# Substitutions at the interface of a minibinder with a thioredoxin-fold protein

A protein surface that mixes nonpolar and charged side chains poses a double problem: a binder has to cover the nonpolar atoms while leaving the charges either solvated or suitably paired. The site examined here, on a thioredoxin fold domain-containing protein from Verrucomicrobiota, was of this kind, with prolines and a methionine lying beside lysine, arginine and glutamate. All structures, and the effect of every sequence change, were inferred by computation rather than measured.

Target sequence: MKAVTYFAAFALSATALVSHAFAEPLQGWSGDLDKALAQAKAEHKAVLVEFTGSDWCPPCKMMRAEVFSKAEFVAAASKNYILVEIDMPKGDKQLAKKNQPTVEKYKVDGFPTVLLLDASGREFSRFYASKYPKTEDFLKHLADELDKKDLD

Starting 66-residue minibinder: QPFWKRFLQYKSDEEFKKWLKELAKEGFSDEEIEMLMSEYFDLKVEGKSQEEIMKLLKEKAKELQQ

Predicted structure:
Amino acid sequence: MKAVTYFAAFALSATALVSHAFAEPLQGWSGDLDKALAQAKAEHKAVLVEFTGSDWCPPCKMMRAEVFSKAEFVAAASKNYILVEIDMPKGDKQLAKKNQPTVEKYKVDGFPTVLLLDASGREFSRFYASKYPKTEDFLKHLADELDKKDLD
Amino acid sequence: QPFWKRFLQYKSDEEFKKWLKELAKEGFSDEEIEMLMSEYFDLKVEGKSQEEIMKLLKEKAKELQQ
Repeated sequence: MKAVTYFAAFALSATALVSHAFAEPLQGWSGDLDKALAQAKAEHKAVLVEFTGSDWCPPCKMMRAEVFSKAEFVAAASKNYILVEIDMPKGDKQLAKKNQPTVEKYKVDGFPTVLLLDASGREFSRFYASKYPKTEDFLKHLADELDKKDLD
Repeated sequence: QPFWKRFLQYKSDEEFKKWLKELAKEGFSDEEIEMLMSEYFDLKVEGKSQEEIMKLLKEKAKELQQ
């Protein structure tokens, strides 16, 4: 939850940033798959979608701490992927409700799941994120899957 | 097998894994251990030192026993 939205009918009000308690994706990640697909098309990249349970899923929390929140991961992965987080928290029912259709559309039945999409939204890979708990192994897997897609 | 037991097989976080095994010997449930494990990773994302993380978790474990 947070960027701050204010309404003020006059020129003076200080705009205070109200942090959403849980709604903000990690630095370098988007929460909006449609915008990410448009960005991927413009930048000639693929899309990595992580399906996660940020406040209840222990392997999801491990992946966040060891891979997805790390600046080195984000920098390396972003060369070829727009990064998207689809979170299903228990403590934010509004966010979970917003993201439920995407979980259903892609038939995600376990967390943490990663989908790799081309810029058209076509899935070319799917795996449990915790299979690659170290950043270097995860990045190698992303590169391998992209190479396979490019040969098809 | 519960996730915390699978985590014991990773080649990292050795002090923390040792502590998880001690929690099991003290009778903590798999759910309690995984709640403490979840907090461990949350605190790592926040950038806390290993020493501060272990202090906070040991305090939380005492609260769970009460």

The binder presented helix 1, the following loop and helix 3 to a largely helical stretch of the target, from P58 to E66, and also reached target P133. Each step made one or more substitutions in the parent, the best design up to that point, and was judged against it.

## The loop after helix 1

The first step, K11E, reversed the charge of a binder loop residue that had no stable contact with the target. The variant underperformed in silico and was discarded. The new glutamate lay near target E66, so repulsion between the carboxylates was a likely cause.

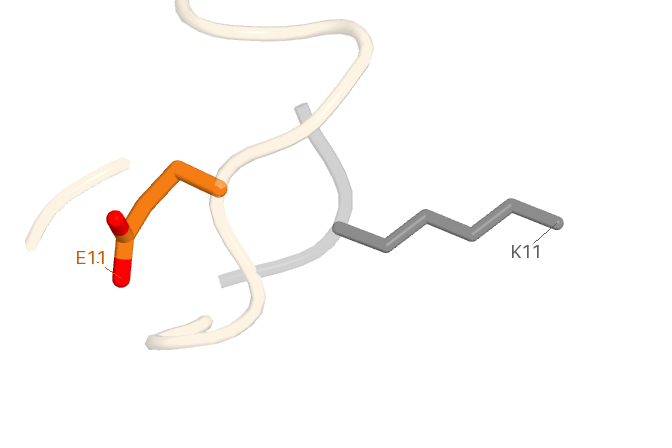
K11E, with no target residue near enough to be drawn; close-ups show the old side chain in gray, the new one in orange and target residues in blue. Each close-up shows one of several predicted models, with close polar atoms joined by dashes; the description keeps to bonds found in a majority of the models.

Y10M replaced the neighbouring tyrosine, which packed against target M62 and P133. This substitution was predicted to improve binding, and the variant became the parent. Methionine kept both partners. Its flexible, nonpolar chain may have fitted between them more easily than a rigid ring carrying a hydroxyl group.

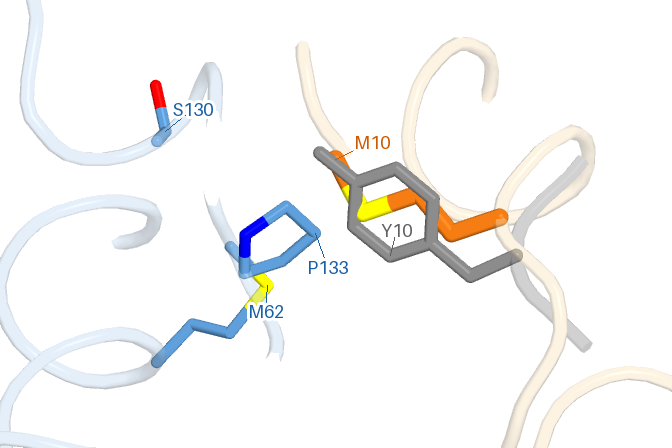
Y10M beside target M62, S130 and P133.

## Helix 3 and the loop

On binder helix 3, E46 made no lasting contact with the target. E46Y underperformed the parent in silico and was not kept. The tyrosine did reach target E24, packing against it and forming a hydrogen bond, but an added contact outside the main site evidently did not ensure a gain. The contacts left the decline unexplained.

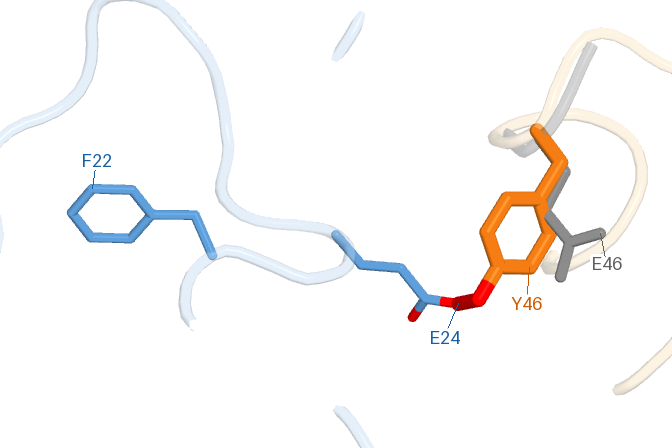
E46Y with target F22 and E24.

F41I altered a helix 3 residue that lay against target K61, M62 and A65. Predicted binding was severely impaired, and the variant could not be placed on the target with confidence. Isoleucine is hydrophobic, but it is shorter than phenylalanine and branches close to the backbone, so it probably could not cover the same surface.

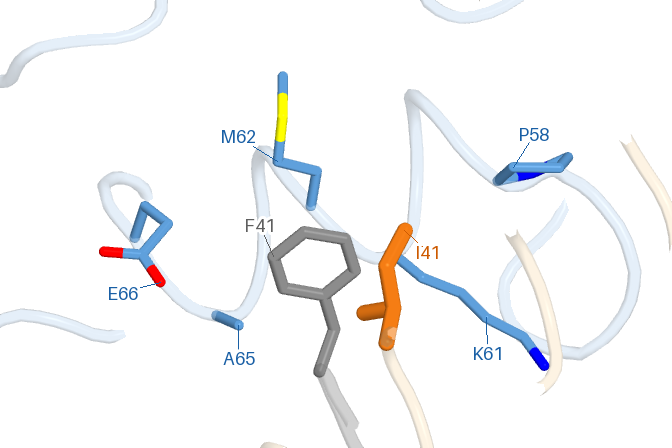
F41I among target P58, K61, M62, A65 and E66.

In the loop, D13I removed a binder carboxylate that sat close to the like charge of target E66. The variant fared far worse in silico, yielding no reliable complex. Any relief of repulsion was apparently outweighed. A branched, nonpolar side chain may have suited neither the shape of the loop nor the charged neighbour.

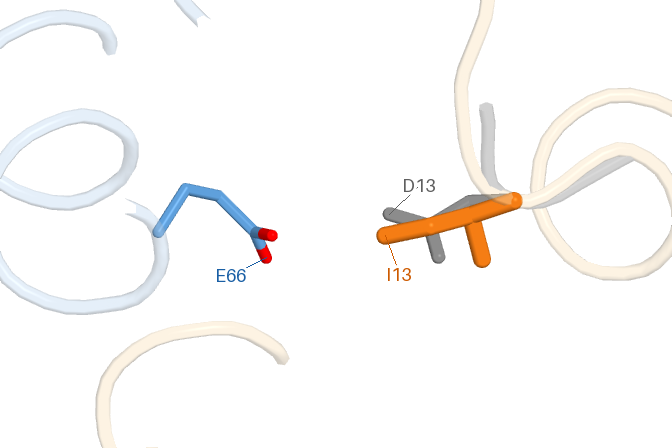
D13I near target E66, with the variant superimposed on the parent's pose.

The next step, F41Y/D42E/E46A, changed the ring over target K61, M62 and A65, the aspartate that packed and formed a salt bridge with K61, and the noncontacting E46. A large impairment of binding was predicted. Y41 nevertheless retained the old contacts and added target E66, E42 kept its hold on K61, and A46 remained uninvolved, while binder V45 lost its packing against target R64. A hydroxyl near E66 or a longer acid might have shifted the helix, but the responsible substitution could not be identified.

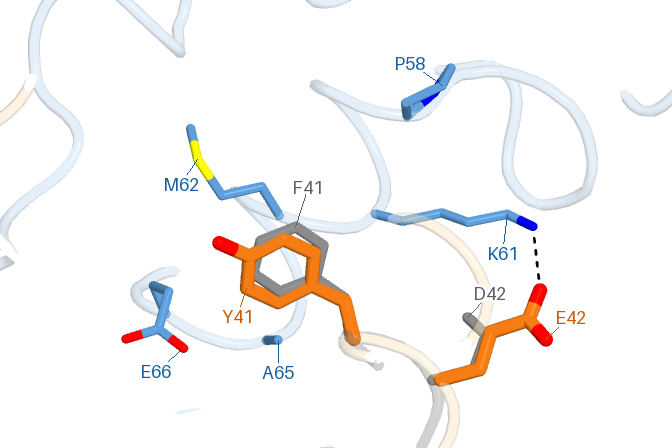
F41Y and D42E with target P58, K61, M62, A65 and E66.

## The phenylalanines and their neighbours

F3Y/F7L/F41L changed the aromatic residues around target M62 together. On helix 1, binder F3 touched target P58, P59 and M62, and F7 touched M62, while F41 met K61, M62 and A65 from helix 3. The variant underperformed by a wide margin in silico and had no dependable binding mode. Rings pack well against methionine, and this enclosure was probably disrupted, although the step did not separate the individual effects.

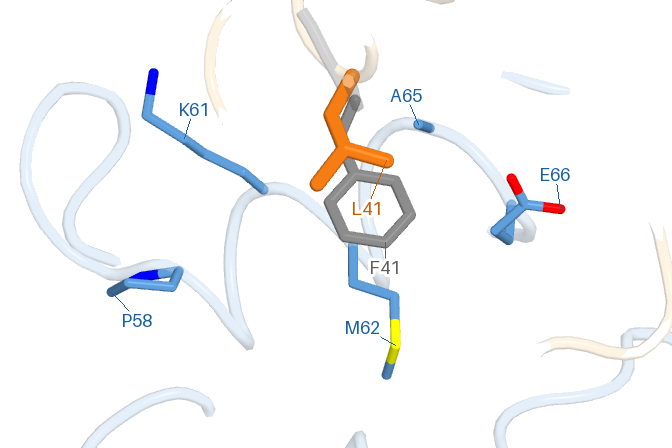
F41L, part of the combined substitution, with target P58, K61, M62, A65 and E66.

F41M put a flexible, unbranched chain in place of the ring against target K61, M62 and A65. It was predicted to impair binding greatly, and the binder's position became uncertain. Taken with F41I, this suggested that hydrophobicity alone was insufficient and that the broad, flat ring mattered.

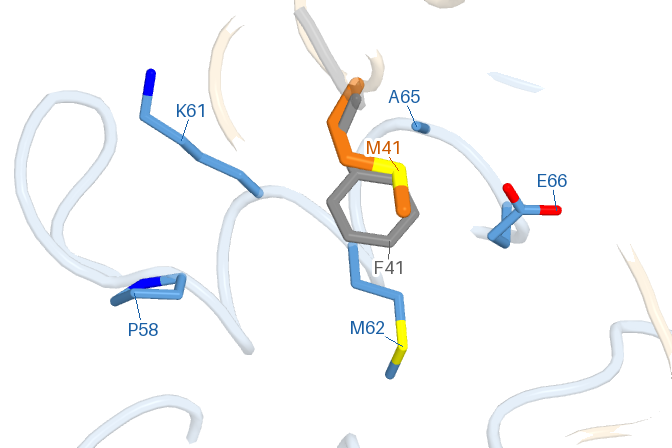
F41M facing target P58, K61, M62, A65 and E66.

Binder F7, whose only target partner was M62, was next replaced in F7Q. The variant fell far below the parent in silico, with no well-defined complex. A polar amide is costly to bury against methionine, and the ring may also have helped hold the binder's own helices together.

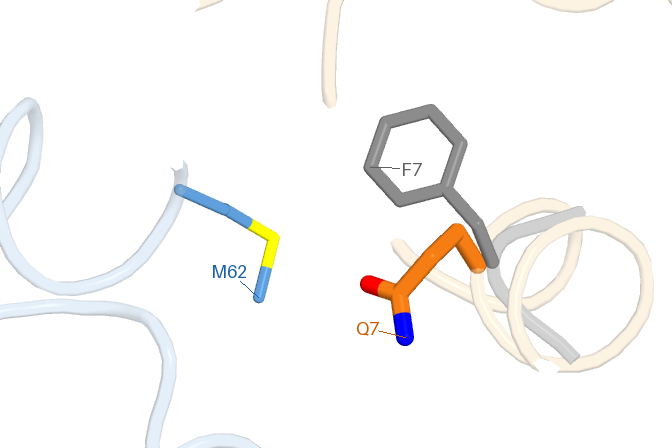
F7Q next to target M62.

E46M returned to the helix 3 glutamate that had no regular target partner. Predicted binding was essentially unchanged, and the parent was retained. Methionine formed no stable contact either, which suggested that the charge at this peripheral position was dispensable.

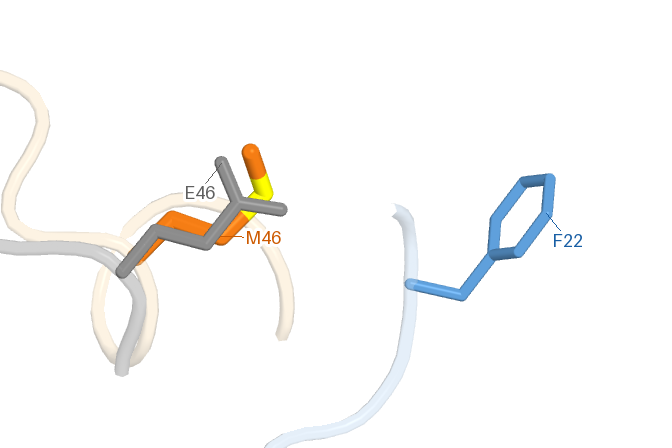
E46M with target F22.

F3Q substituted an amide for the binder ring resting on target P58, P59 and M62. In silico, the variant underperformed severely, and no trustworthy arrangement of the two chains emerged. Proline rings offer a nonpolar face on which aromatic side chains stack well, and glutamine presumably made a poor replacement.

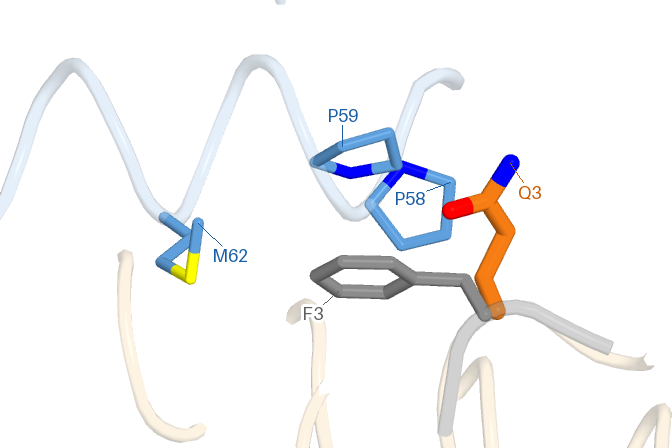
F3Q by target P58, P59 and M62, overlaid on the parent's pose.

F3M/E34F/S38Q combined another replacement of that ring with changes on helix 3, where binder E34 only grazed target P58 and S38 packed against target K61. The combination was predicted to impair binding heavily and left the docking unresolved. Loss of the ring and crowding by the larger residues at 34 and 38 were both plausible causes.

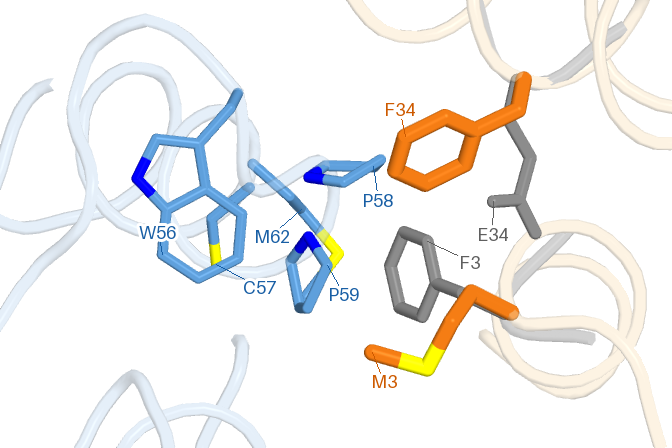
F3M and E34F with target W56, C57, P58, P59 and M62, overlaid on the parent's pose.

With F3N, the binder's contact with target P58, P59 and M62 was assigned to a shorter amide. This variant also performed far worse in silico and could not be positioned reliably. Like glutamine, asparagine probably covered too little of the patch and found few hydrogen-bonding partners there.

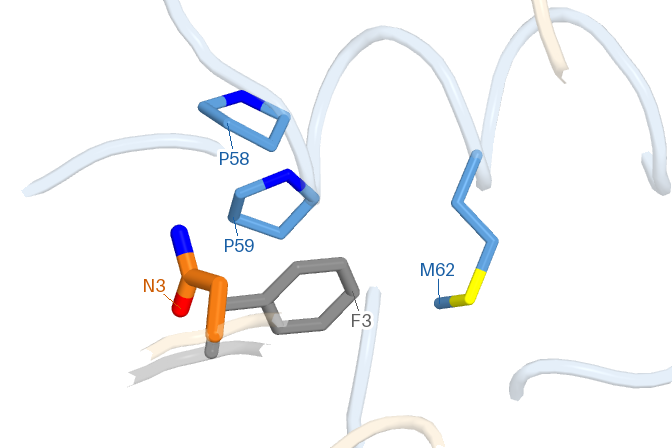
F3N against target P58, P59 and M62, superimposed on the parent's pose.

## Side chains along the M62 helix

M10Y/S38E/V45W restored the binder tyrosine beside target M62 and P133, placed an acid at the serine touching target K61, and enlarged the valine that packed on target R64 and A65. Predicted binding dropped steeply, and no credible complex was obtained. Tyrosine 10 had been the less favored residue earlier, but the starting design had docked with it. Added bulk at 38 or 45 therefore seemed likely to have contributed, although neither substitution was tested alone.

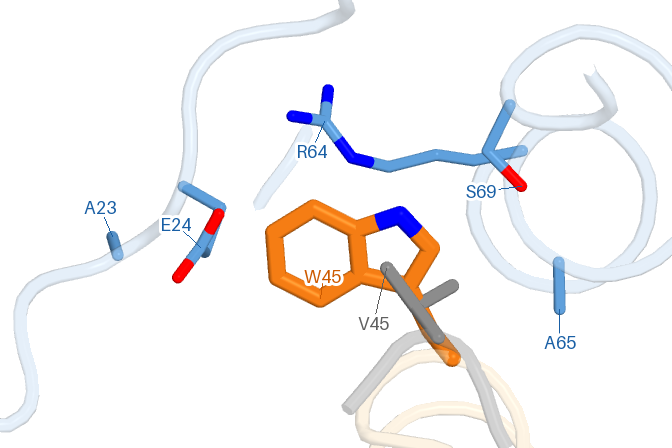
V45W, part of the combined substitution, with target A23, E24, R64, A65 and S69.

F3H kept an aromatic ring at the binder position covering target P58, P59 and M62. The variant greatly underperformed in silico, its placement again uncertain. Imidazole is smaller and more polar than a phenyl ring, so the patch appeared to need a large nonpolar face, and aromaticity alone did not suffice.

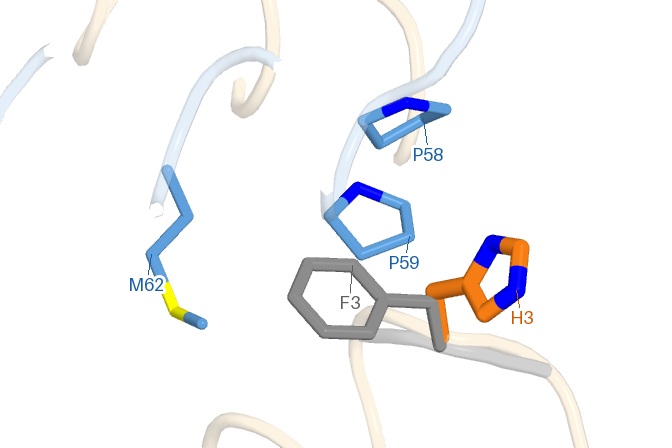
F3H with target P58, P59 and M62, laid over the parent's pose.

F41S reduced the binder side chain spanning target K61, M62 and A65 to a small alcohol. A large loss of binding was predicted, with no convincing docked structure. Serine would have left most of that surface uncovered, consistent with the inferred need for a broad ring.

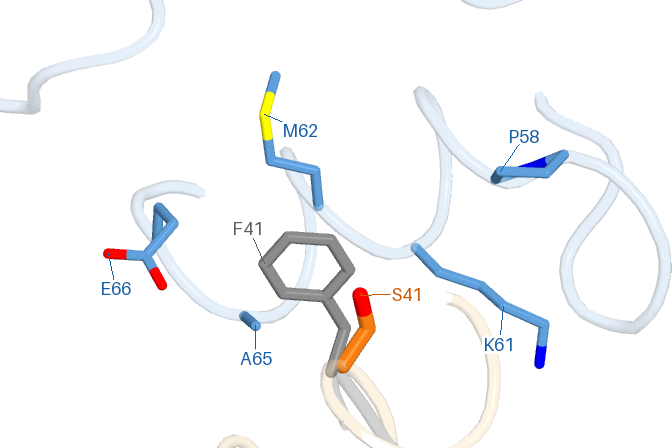
F41S with target P58, K61, M62, A65 and E66, laid over the parent's pose.

S38G removed the helix 3 side chain that packed against target K61. The variant outperformed the parent in silico and replaced it. Glycine made only marginal contact with K61, but binder E34 now packed against target P58. Although glycine usually destabilizes a helix, the space it freed may have let helix 3 settle more closely on the target.

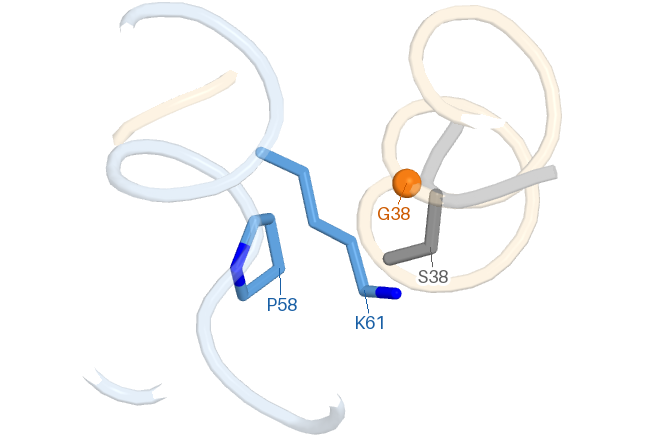
S38G beside target P58 and K61.

## The charged rim and helix 3

K11E/D13H/L43F changed a binder lysine that by now brushed target K134, the aspartate near target E66, and a helix 3 leucine with no persistent target contact. The combination was predicted to improve binding and was carried forward. E11 formed a salt bridge with K134 and H13 a hydrogen bond with E66. F43 made no stable target contact, and binder K44 lost its salt bridge with E66.

Like-charge neighbours had thus given way to complementary pairs. K11E alone had underperformed in an earlier parent that still carried D13, so removing that acid may have made room for a negative charge at 11. Histidine, unlike isoleucine, also offered E66 a polar partner. These remained inferences, since neither D13H nor L43F was tested separately.

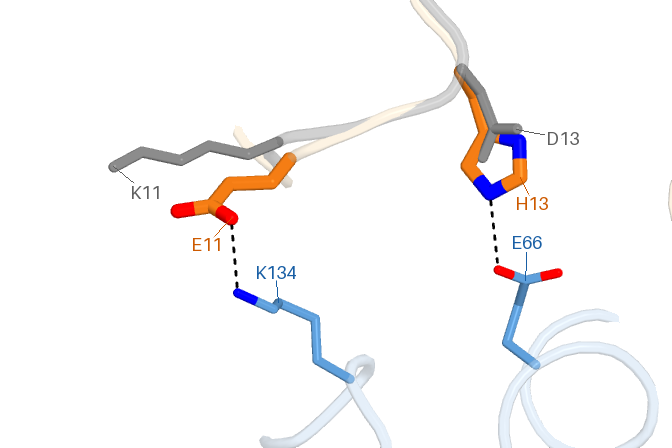
K11E and D13H with target E66 and K134.

E11M/E34G/F41N replaced the binder glutamate paired with target K134, the glutamate packed on target P58, and the ring that now touched target K61, M62, A65 and E66. The variant underperformed drastically in silico, gave no reliable complex and was discarded. Earlier results at 41 made loss of the ring a likely contributor, but the other substitutions also removed contacting side chains.

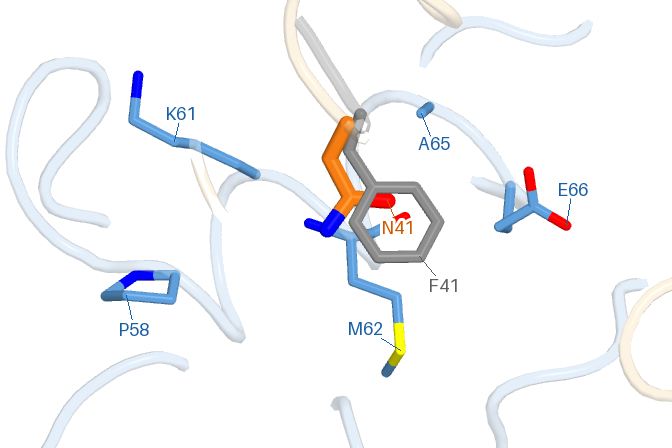
F41N with target P58, K61, M62, A65 and E66, superimposed on the parent's pose.

## What the site required

The best design carried Y10M, S38G and K11E/D13H/L43F. It far outperformed the starting design in silico, and its interface was predicted with confidence.

Final sequence: QPFWKRFLQMESHEEFKKWLKELAKEGFSDEEIEMLMGEYFDFKVEGKSQEEIMKLLKEKAKELQQ

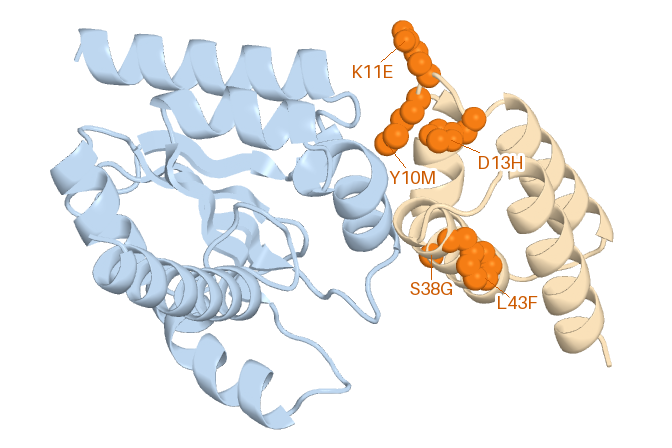
The final complex, with the target in pale blue, the binder in pale orange and side chains that differ from the start as orange spheres.

The predictions favored a nonpolar enclosure of target M62, with binder F3 also covering target P58 and P59, F7 alongside, and F41 extending over K61, A65 and E66. Phenylalanine was preferred to every replacement tried at these positions, with the strongest evidence at 3 and 41. Methionine was favored over tyrosine at binder position 10, between target M62 and P133.

Along helix 3, the favored design had glycine at 38, E34 against target P58, D42 paired with target K61, and a compact V45 against target R64 and A65. In the loop, it combined an acid at 11 facing target K134 with a hydrogen-bonding histidine at 13 facing target E66.

The predictions argued against smaller or more polar replacements for the phenylalanines, isoleucine at 13, acids at both 11 and 13, and tyrosine at the peripheral position 46. Added bulk at 38 and 45 was also suspect, although it was seen only in combination with other substitutions.